The target is an SRPBCC family protein from Actinomycetes.

Target sequence: MVTRISATGPAPASTAWSRYVTREAWPTWAPHIRRVRPEGEIRPGDRGVVLGPLVSFVPYTILERDDALRRWSWWVGVGPVGVRLDHGVDEGPEGTTAWADVHLPAPVVAIYRPLAGSALRRLVGG

Starting minibinder sequence: MVEEIVKEFKKSPLYKDVSDKELRKGVEMLAKLMKNSPAAKRLFKSFAKSLSKSSDKDNQEMAKLFFKLLKGVELNQ

Folding the sequences together gives this model.
């Protein structure tokens, strides 16, 4: 099951894309993230951790990145315990749309939607 | 347990636009996952802790609801 969360806003598509692929930028639009390791732009095959405030961390693996299509994906978790997320940025007449395809059933995604929606709105905001 | 937790989630404006049916299903599925997977429970707990320390008020509210879900799962194991 794959469930999409999206937001549309005024940021240029290149800006939204930069915010997605630049790990140092993640705390600026995803306020539950304090730090991401390693630093720099994501690259396929990268392994790292997303760090929360209380020495909490979530490991991840970057799966794909396609700059021409402005798509990327990652596995958040360890081994078989985790979630695949696919992301993208699209231009349209109403602005830039950023999205996350969450590989979880819709009712589970609904529990997280307020957080994810808020983060995506920041991602595409001015 | 599920109905108690759903009731708490419905009090929050963050979940105003989620139907009662979908919210109940989401709570049920998360609870079942955590009962059957200690690794999933630990990951969810770590996530809730991260939200609780955010300066964002909506994140703090979500953390409170997530901790209630965790407590409900633990009391019913």
């Amino acid at each position: 099951m794959v469930t999409r969360i999206s937001a549309t806003g005024p940021a240029p598509a290149s800006t939204a894309w930069s915010r997605y692929v630049t790990r140092e930028a993640w705390p600026t639009w995803a306020p539950h993230i304090r730090r991401v390791r390693p630093e720099g732009e994501i690259r396929p095959g990268d392994r790292g951790v997303v760090l929360g405030p209380l020495v909490s961390f979530v490991p991840y693996t970057i799966l794909e990145r396609d700059d021409a299509l402005r798509r990327w994906s990652w596995w958040v978790g360890v081994g078989p315990v985790g979630v695949r997320l696919d992301h993208g940025v699209d231009e349209g007449p109403e602005g830039t749309t950023a999205w996350a395809d969450v590989h979880l059933p819709a009712p589970v995604v609904a529990i997280y939607r307020p957080l994810a929606g808020s983060a995506l709105r920041r991602l595409v905001g001015g | 347990m599920v109905e108690e937790i759903v009731k708490e989630f419905k009090k929050s404006p963050l979940y105003k636009d989620v139907s009662d049916k979908e919210l109940r299903k989401g709570v049920e599925m998360l609870a079942k996952l955590m009962k059957n997977s200690p690794a999933a429970k630990r990951l969810f707990k770590s996530f809730a802790k991260s939200l609780s320390k955010s300066s964002d008020k909506d994140n703090q509210e979500m953390a409170k609801l997530f901790f209630k879900l965790l407590k409900g799962v633990e009391l019913n194991q």

The structures and binding effects described here, however plausible, are computed predictions rather than measurements.

## Variant 1

What happens when the starting binder receives F44M and K53F in helix 3 and F66Q in helix 4?

Result: The variant is predicted to bind better and becomes the parent sequence. Binder F53 lies against the target's P53 and L54, as the lysine does, and its ring probably suits this nonpolar loop better. Binder Q66 gives up target I111 but gains a hydrogen bond to Y112, which M44 only grazes. No single mutation can take the credit.

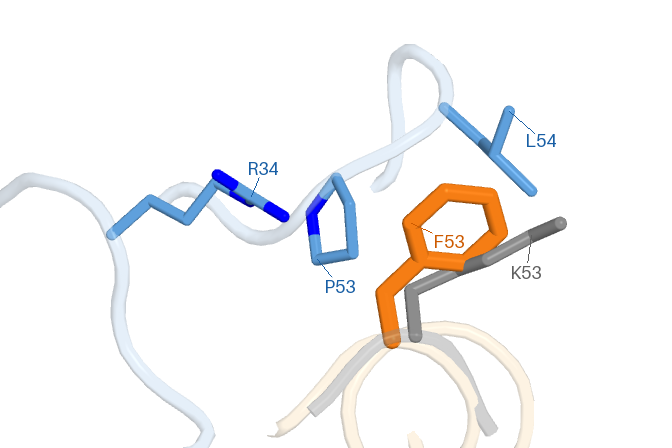
Binder K53F beside target R34, P53 and L54, with the old side chain gray, the new one orange and target residues blue. Only one of the repeated predictions is pictured each time, with dashes for its possible hydrogen bonds; some don't hold up in repeat predictions, and the text doesn't count them.

## Variant 2

How does the binder respond to Y15V, in the loop after helix 1, together with Q66W?

Result: Predicted affinity is much lower, so the parent sequence stays. There, binder Y15 rests on the target's I111 and P114 and hydrogen-bonds to the I111 backbone, while Q66 bonds to target Y112. Valine cannot supply the tyrosine's bond, a possible cause, although the variant has no reliable bound structure to inspect.

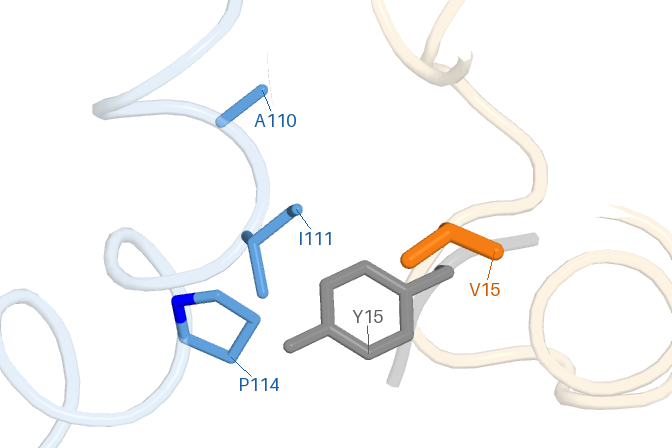
Binder Y15V with target A110, I111 and P114.

## Variant 3

What comes of pairing N59E with Q66F, both in helix 4?

Result: Predicted binding is essentially unchanged, and neither mutation is kept. Where N59 only brushes the target's P31, H32 and L115, E59 packs against them and hydrogen-bonds to H32. Binder F66 meets target I111 but loses the bond to Y112, and several helix 3 contacts shift. The gains and losses may cancel.

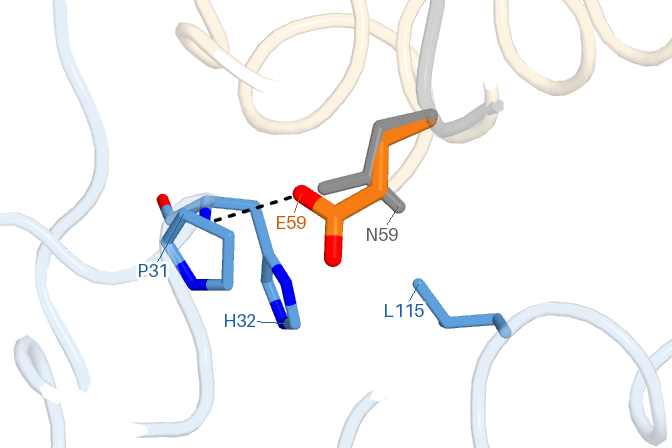
Binder N59E near target P31, H32 and L115.

## Variant 4

Do Y15E in the loop and F53V in helix 3 help or hurt?

Result: They are expected to hurt greatly and are dropped. No trustworthy complex emerges. Glutamate puts a charge where the binder's tyrosine covers target I111 and P114, and valine offers less surface to target P53 and L54. Losing either ring could contribute.

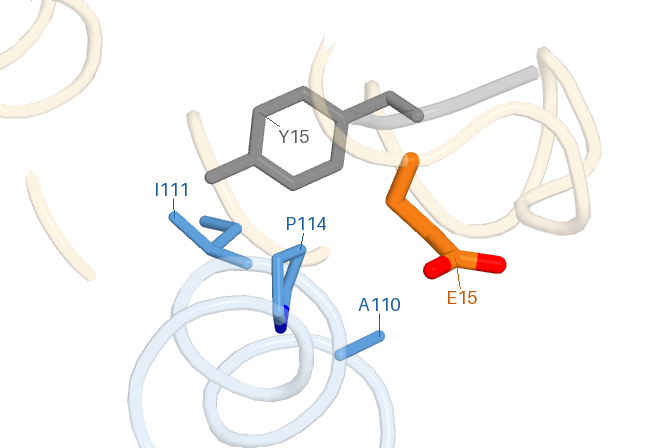
Binder Y15E alongside target A110, I111 and P114.

## Variant 5

What follows from L30F in helix 2 combined with L51H in helix 3?

Result: The variant is far inferior by the score and is set aside. In the parent sequence, L30 sits against the target's V108, I111 and Y112, and L51 against H32 and L115. Phenylalanine may crowd the first site and histidine may be too polar for the second, but the binding geometry is too uncertain to tell.

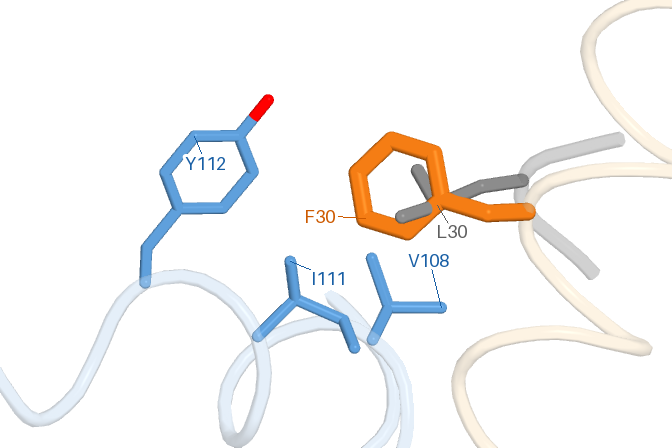
Binder L30F with target V108, I111 and Y112.

## Variant 6

How does the binder fare with S50G in helix 3 and D56S in the following loop?

Result: It is predicted to bind about as well, and the parent sequence is retained. Glycine loosens the contact with target H32, and S56 loses the aspartate's salt bridge to target R122, while binder L43 picks up target V58. The salt bridge seems dispensable here, perhaps because water competes for its charges.

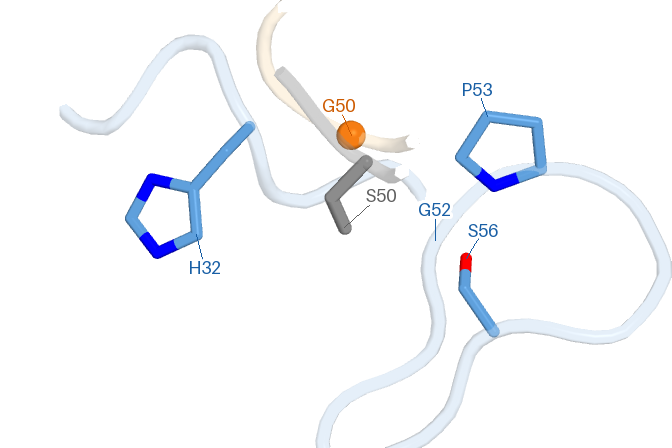
Binder S50G near target H32, G52, P53 and S56.

## Variant 7

What is the effect of E22F in helix 2, with F47Y and L51H in helix 3?

Result: The variant is predicted to bind far more weakly and is discarded. It cannot be placed on the target with confidence. In the parent sequence, E22 touches target P107 and A110, and F47 touches H32, Y112 and L115. Added polarity at binder positions 47 and 51 may be unwelcome beside target L115. L51H also appears in variant 5, making it a suspect.

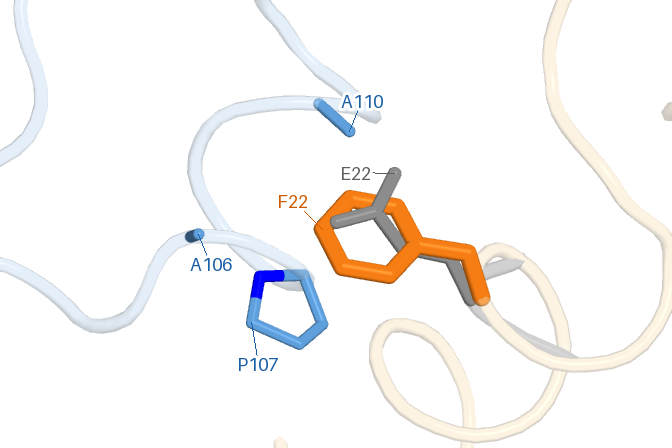
Binder E22F beside target A106, P107 and A110.

## Variant 8

What if E22F comes instead with L43G and S50T in helix 3?

Result: Predicted affinity is lower, and the parent sequence stands. Binder F22 adds contact with target A106, and T50 with target P53, but G43 loses the leucine's hold on target V81. Glycine also tends to destabilize helices, so its cost may outweigh the added packing.

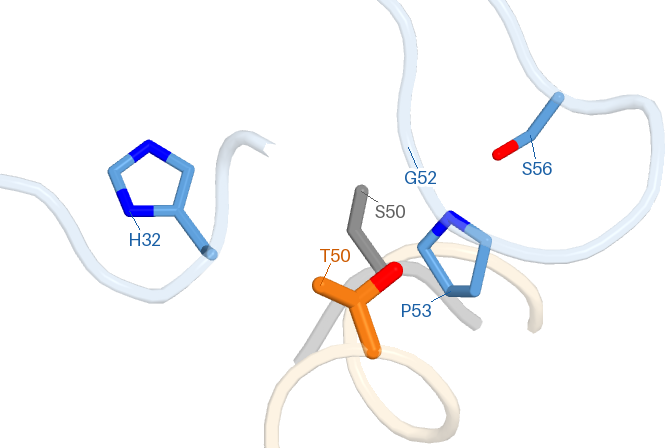
Binder S50T with target H32, G52, P53 and S56.

## Variant 9

How do L43E and L51Q, both in helix 3, affect binding?

Result: The pair is expected to hurt badly and is not carried forward. In the parent sequence, L43 covers target V81, and L51 meets target H32 and L115. Polar replacements would have to shed water to lie against these largely nonpolar surfaces, which may explain why no convincing bound arrangement appears.

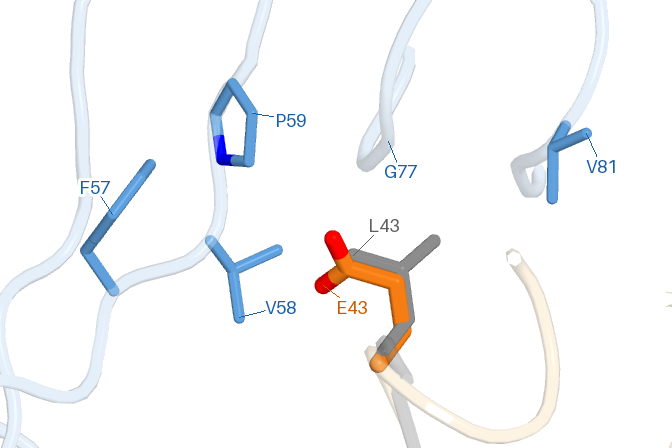
Binder L43E, laid onto the parent sequence's pose, near target F57, V58, G77 and V81.

## Variant 10

What do G26F in helix 2, L51M in helix 3 and M62Y in helix 4 do together?

Result: The variant is predicted to bind much worse, leaving the parent sequence in place. Its position on the target is unresolved. Binder G26 lies close to target P107, V108 and I111, where a ring may not fit. The other mutations could also disturb packing, that of L51 on target H32 and L115 and that of M62 on target P114.

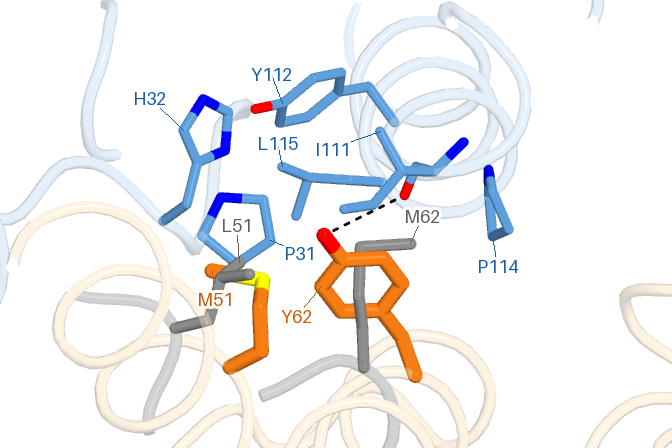
Binder M62Y and L51M with target P31, H32, I111, Y112, P114 and L115.

## Variant 11

Where does L23V in helix 2, joined by S46H in helix 3, leave the binder?

Result: It is far inferior by the score, and both mutations are dropped. Binder V23 skims target I111 just as the leucine does, while H46 makes firmer contact with target F57 than the serine. These contacts do not explain the large loss.

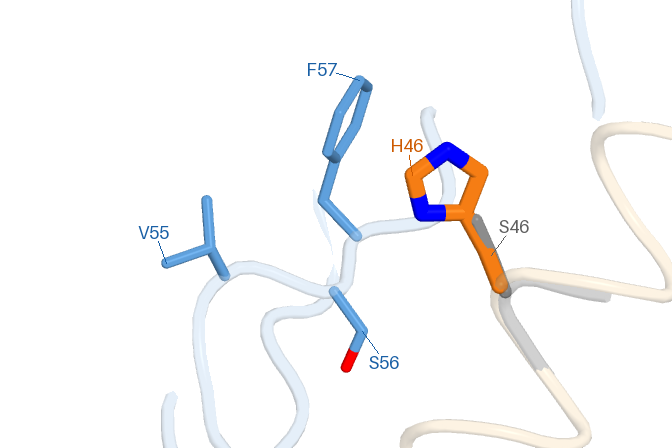
Binder S46H next to target V55, S56 and F57.

## Variant 12

What happens with Y15I in the loop, plus G26V and L30Y in helix 2?

Result: Predicted affinity is far lower, so nothing is kept. All three original residues lie near target I111, and the variant finds no dependable placement. Isoleucine cannot make the tyrosine's hydrogen bond, and extra bulk at binder positions 26 and 30 may push helix 2 away.

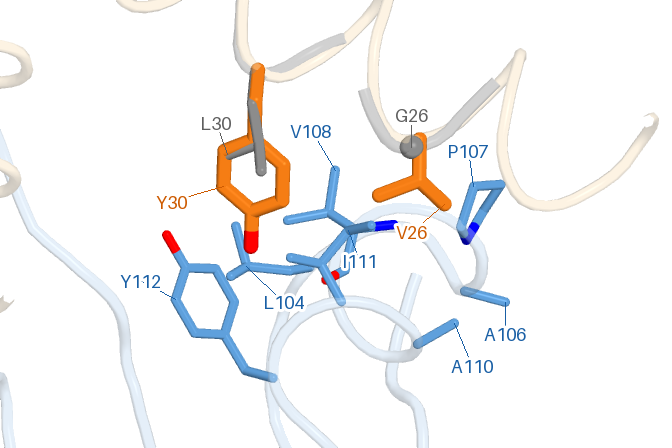
Binder L30Y and G26V, laid onto the parent sequence's pose, near target P107, V108, I111 and Y112.

## Variant 13

How does the combination of F47L in helix 3 and N59M in helix 4 perform?

Result: The variant is predicted to bind more tightly and becomes the parent sequence. Binder L47 keeps the phenylalanine's contacts with target H32, Y112 and L115. M59 settles against target P31, P114 and L115, whereas asparagine makes only glancing contacts. Elsewhere, binder L43 gains target V58 and M62 loses target P114. Methionine's flexible, nonpolar chain plausibly fills this patch better, though neither mutation is tested alone.

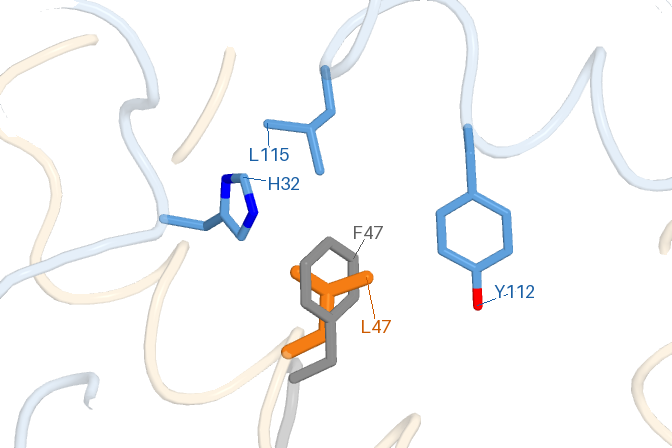
Binder F47L with target H32, Y112 and L115.

## Variant 14

What results from F9L in helix 1 and V18L in the following loop?

Result: The variant is predicted to bind much more weakly and is not adopted. Binder L9 hardly reaches target I111, against which the phenylalanine packs. L18, like valine, only grazes target A110, and binder E22 loses its packing on target P107 and A110. The ring at position 9 may help seat this whole region.

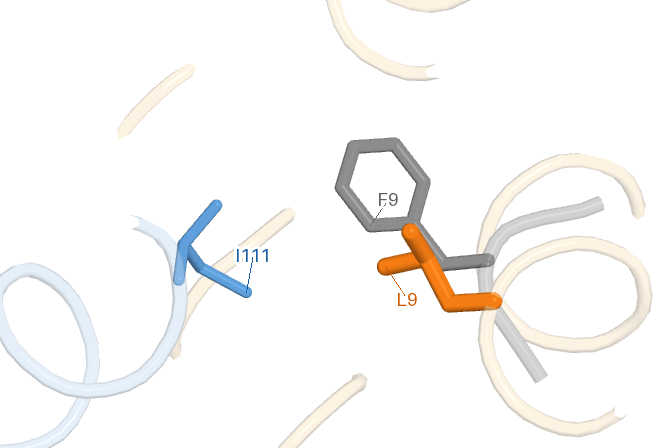
Binder F9L beside target I111.

## Variant 15

What do M44F and K49E, both in helix 3, mean for binding?

Result: The variant is superior by the score and becomes the parent sequence. Restoring binder F44 recovers packing on target Y112. E49 lightly touches target P53, L54 and S56, where lysine brushes only P53. Meanwhile, binder L51 loses its packing on target H32, as does Q66 on Y112. The aromatic contact is a plausible source of the gain, but the charge reversal may also contribute.

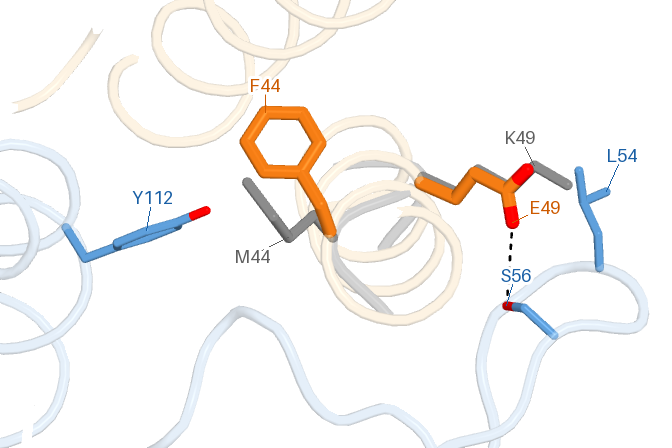
Binder K49E and M44F with target L54, S56 and Y112.

## Variant 16

How does the binder take Y15F in the loop and E22D in helix 2?

Result: It is predicted to bind worse, and the parent sequence remains. Binder F15 still lies on target I111 and P114 but lacks the hydroxyl that bonds to the I111 backbone. The shorter D22 loses target A110 and scarcely reaches P107. Either loss could matter, and keeping the ring may explain why the decline is milder than with other Y15 replacements.

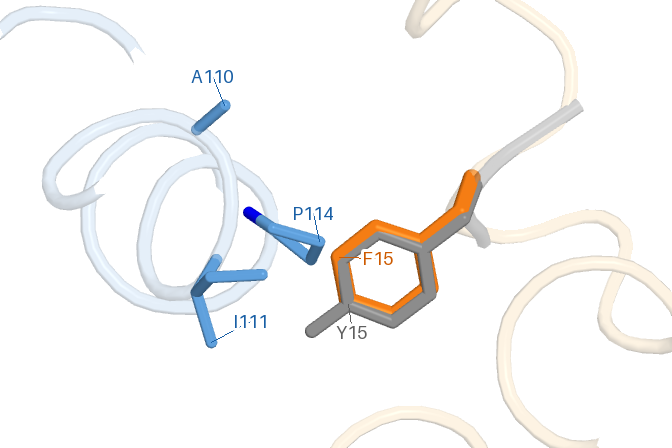
Binder Y15F near target A110, I111 and P114.

## What this target wants

The best design is variant 15, which differs from the start by F47L, K49E, K53F, N59M and F66Q. It is predicted to bind far better than the start, with a confidently modelled interface.

Final sequence: MVEEIVKEFKKSPLYKDVSDKELRKGVEMLAKLMKNSPAAKRLFKSLAESLSFSSDKDMQEMAKLQFKLLKGVELNQ

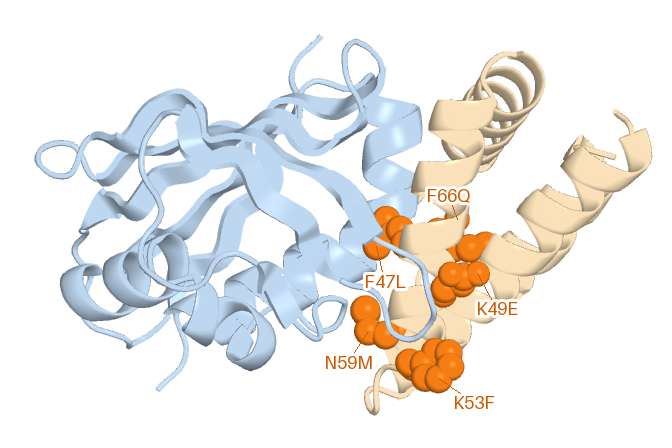
The final complex, with the target pale blue, the binder pale orange and side chains that differ from the start as orange spheres.

The predictions favor close nonpolar packing along the target's helical stretch from P107 to L115. Around target I111, they favor a ring at binder position 9, leucine at 30, and tyrosine at 15 for both packing and a backbone hydrogen bond. Binder E22, K25 and M29 cover target P107, with the small G26 nearby. Target Y112 and L115 appear well served by phenylalanine at binder position 44, leucines at 47 and 51, and methionines at 59 and 62. Binder L43 extends this surface to target V58 and V81, and F53 to target P53 and L54. The salt bridge to target R122 seems less important.

The predictions disfavor replacing binder Y15, shrinking F9, adding bulk at 26 or 30, removing the side chain at 43, or making 43 or 51 polar. Each of these lessons is inferred from mutations made in groups. Overall, the favored binder has nonpolar side chains sized to fit their sites, since extra bulk or extra hydrogen bonds do not reliably raise predicted affinity.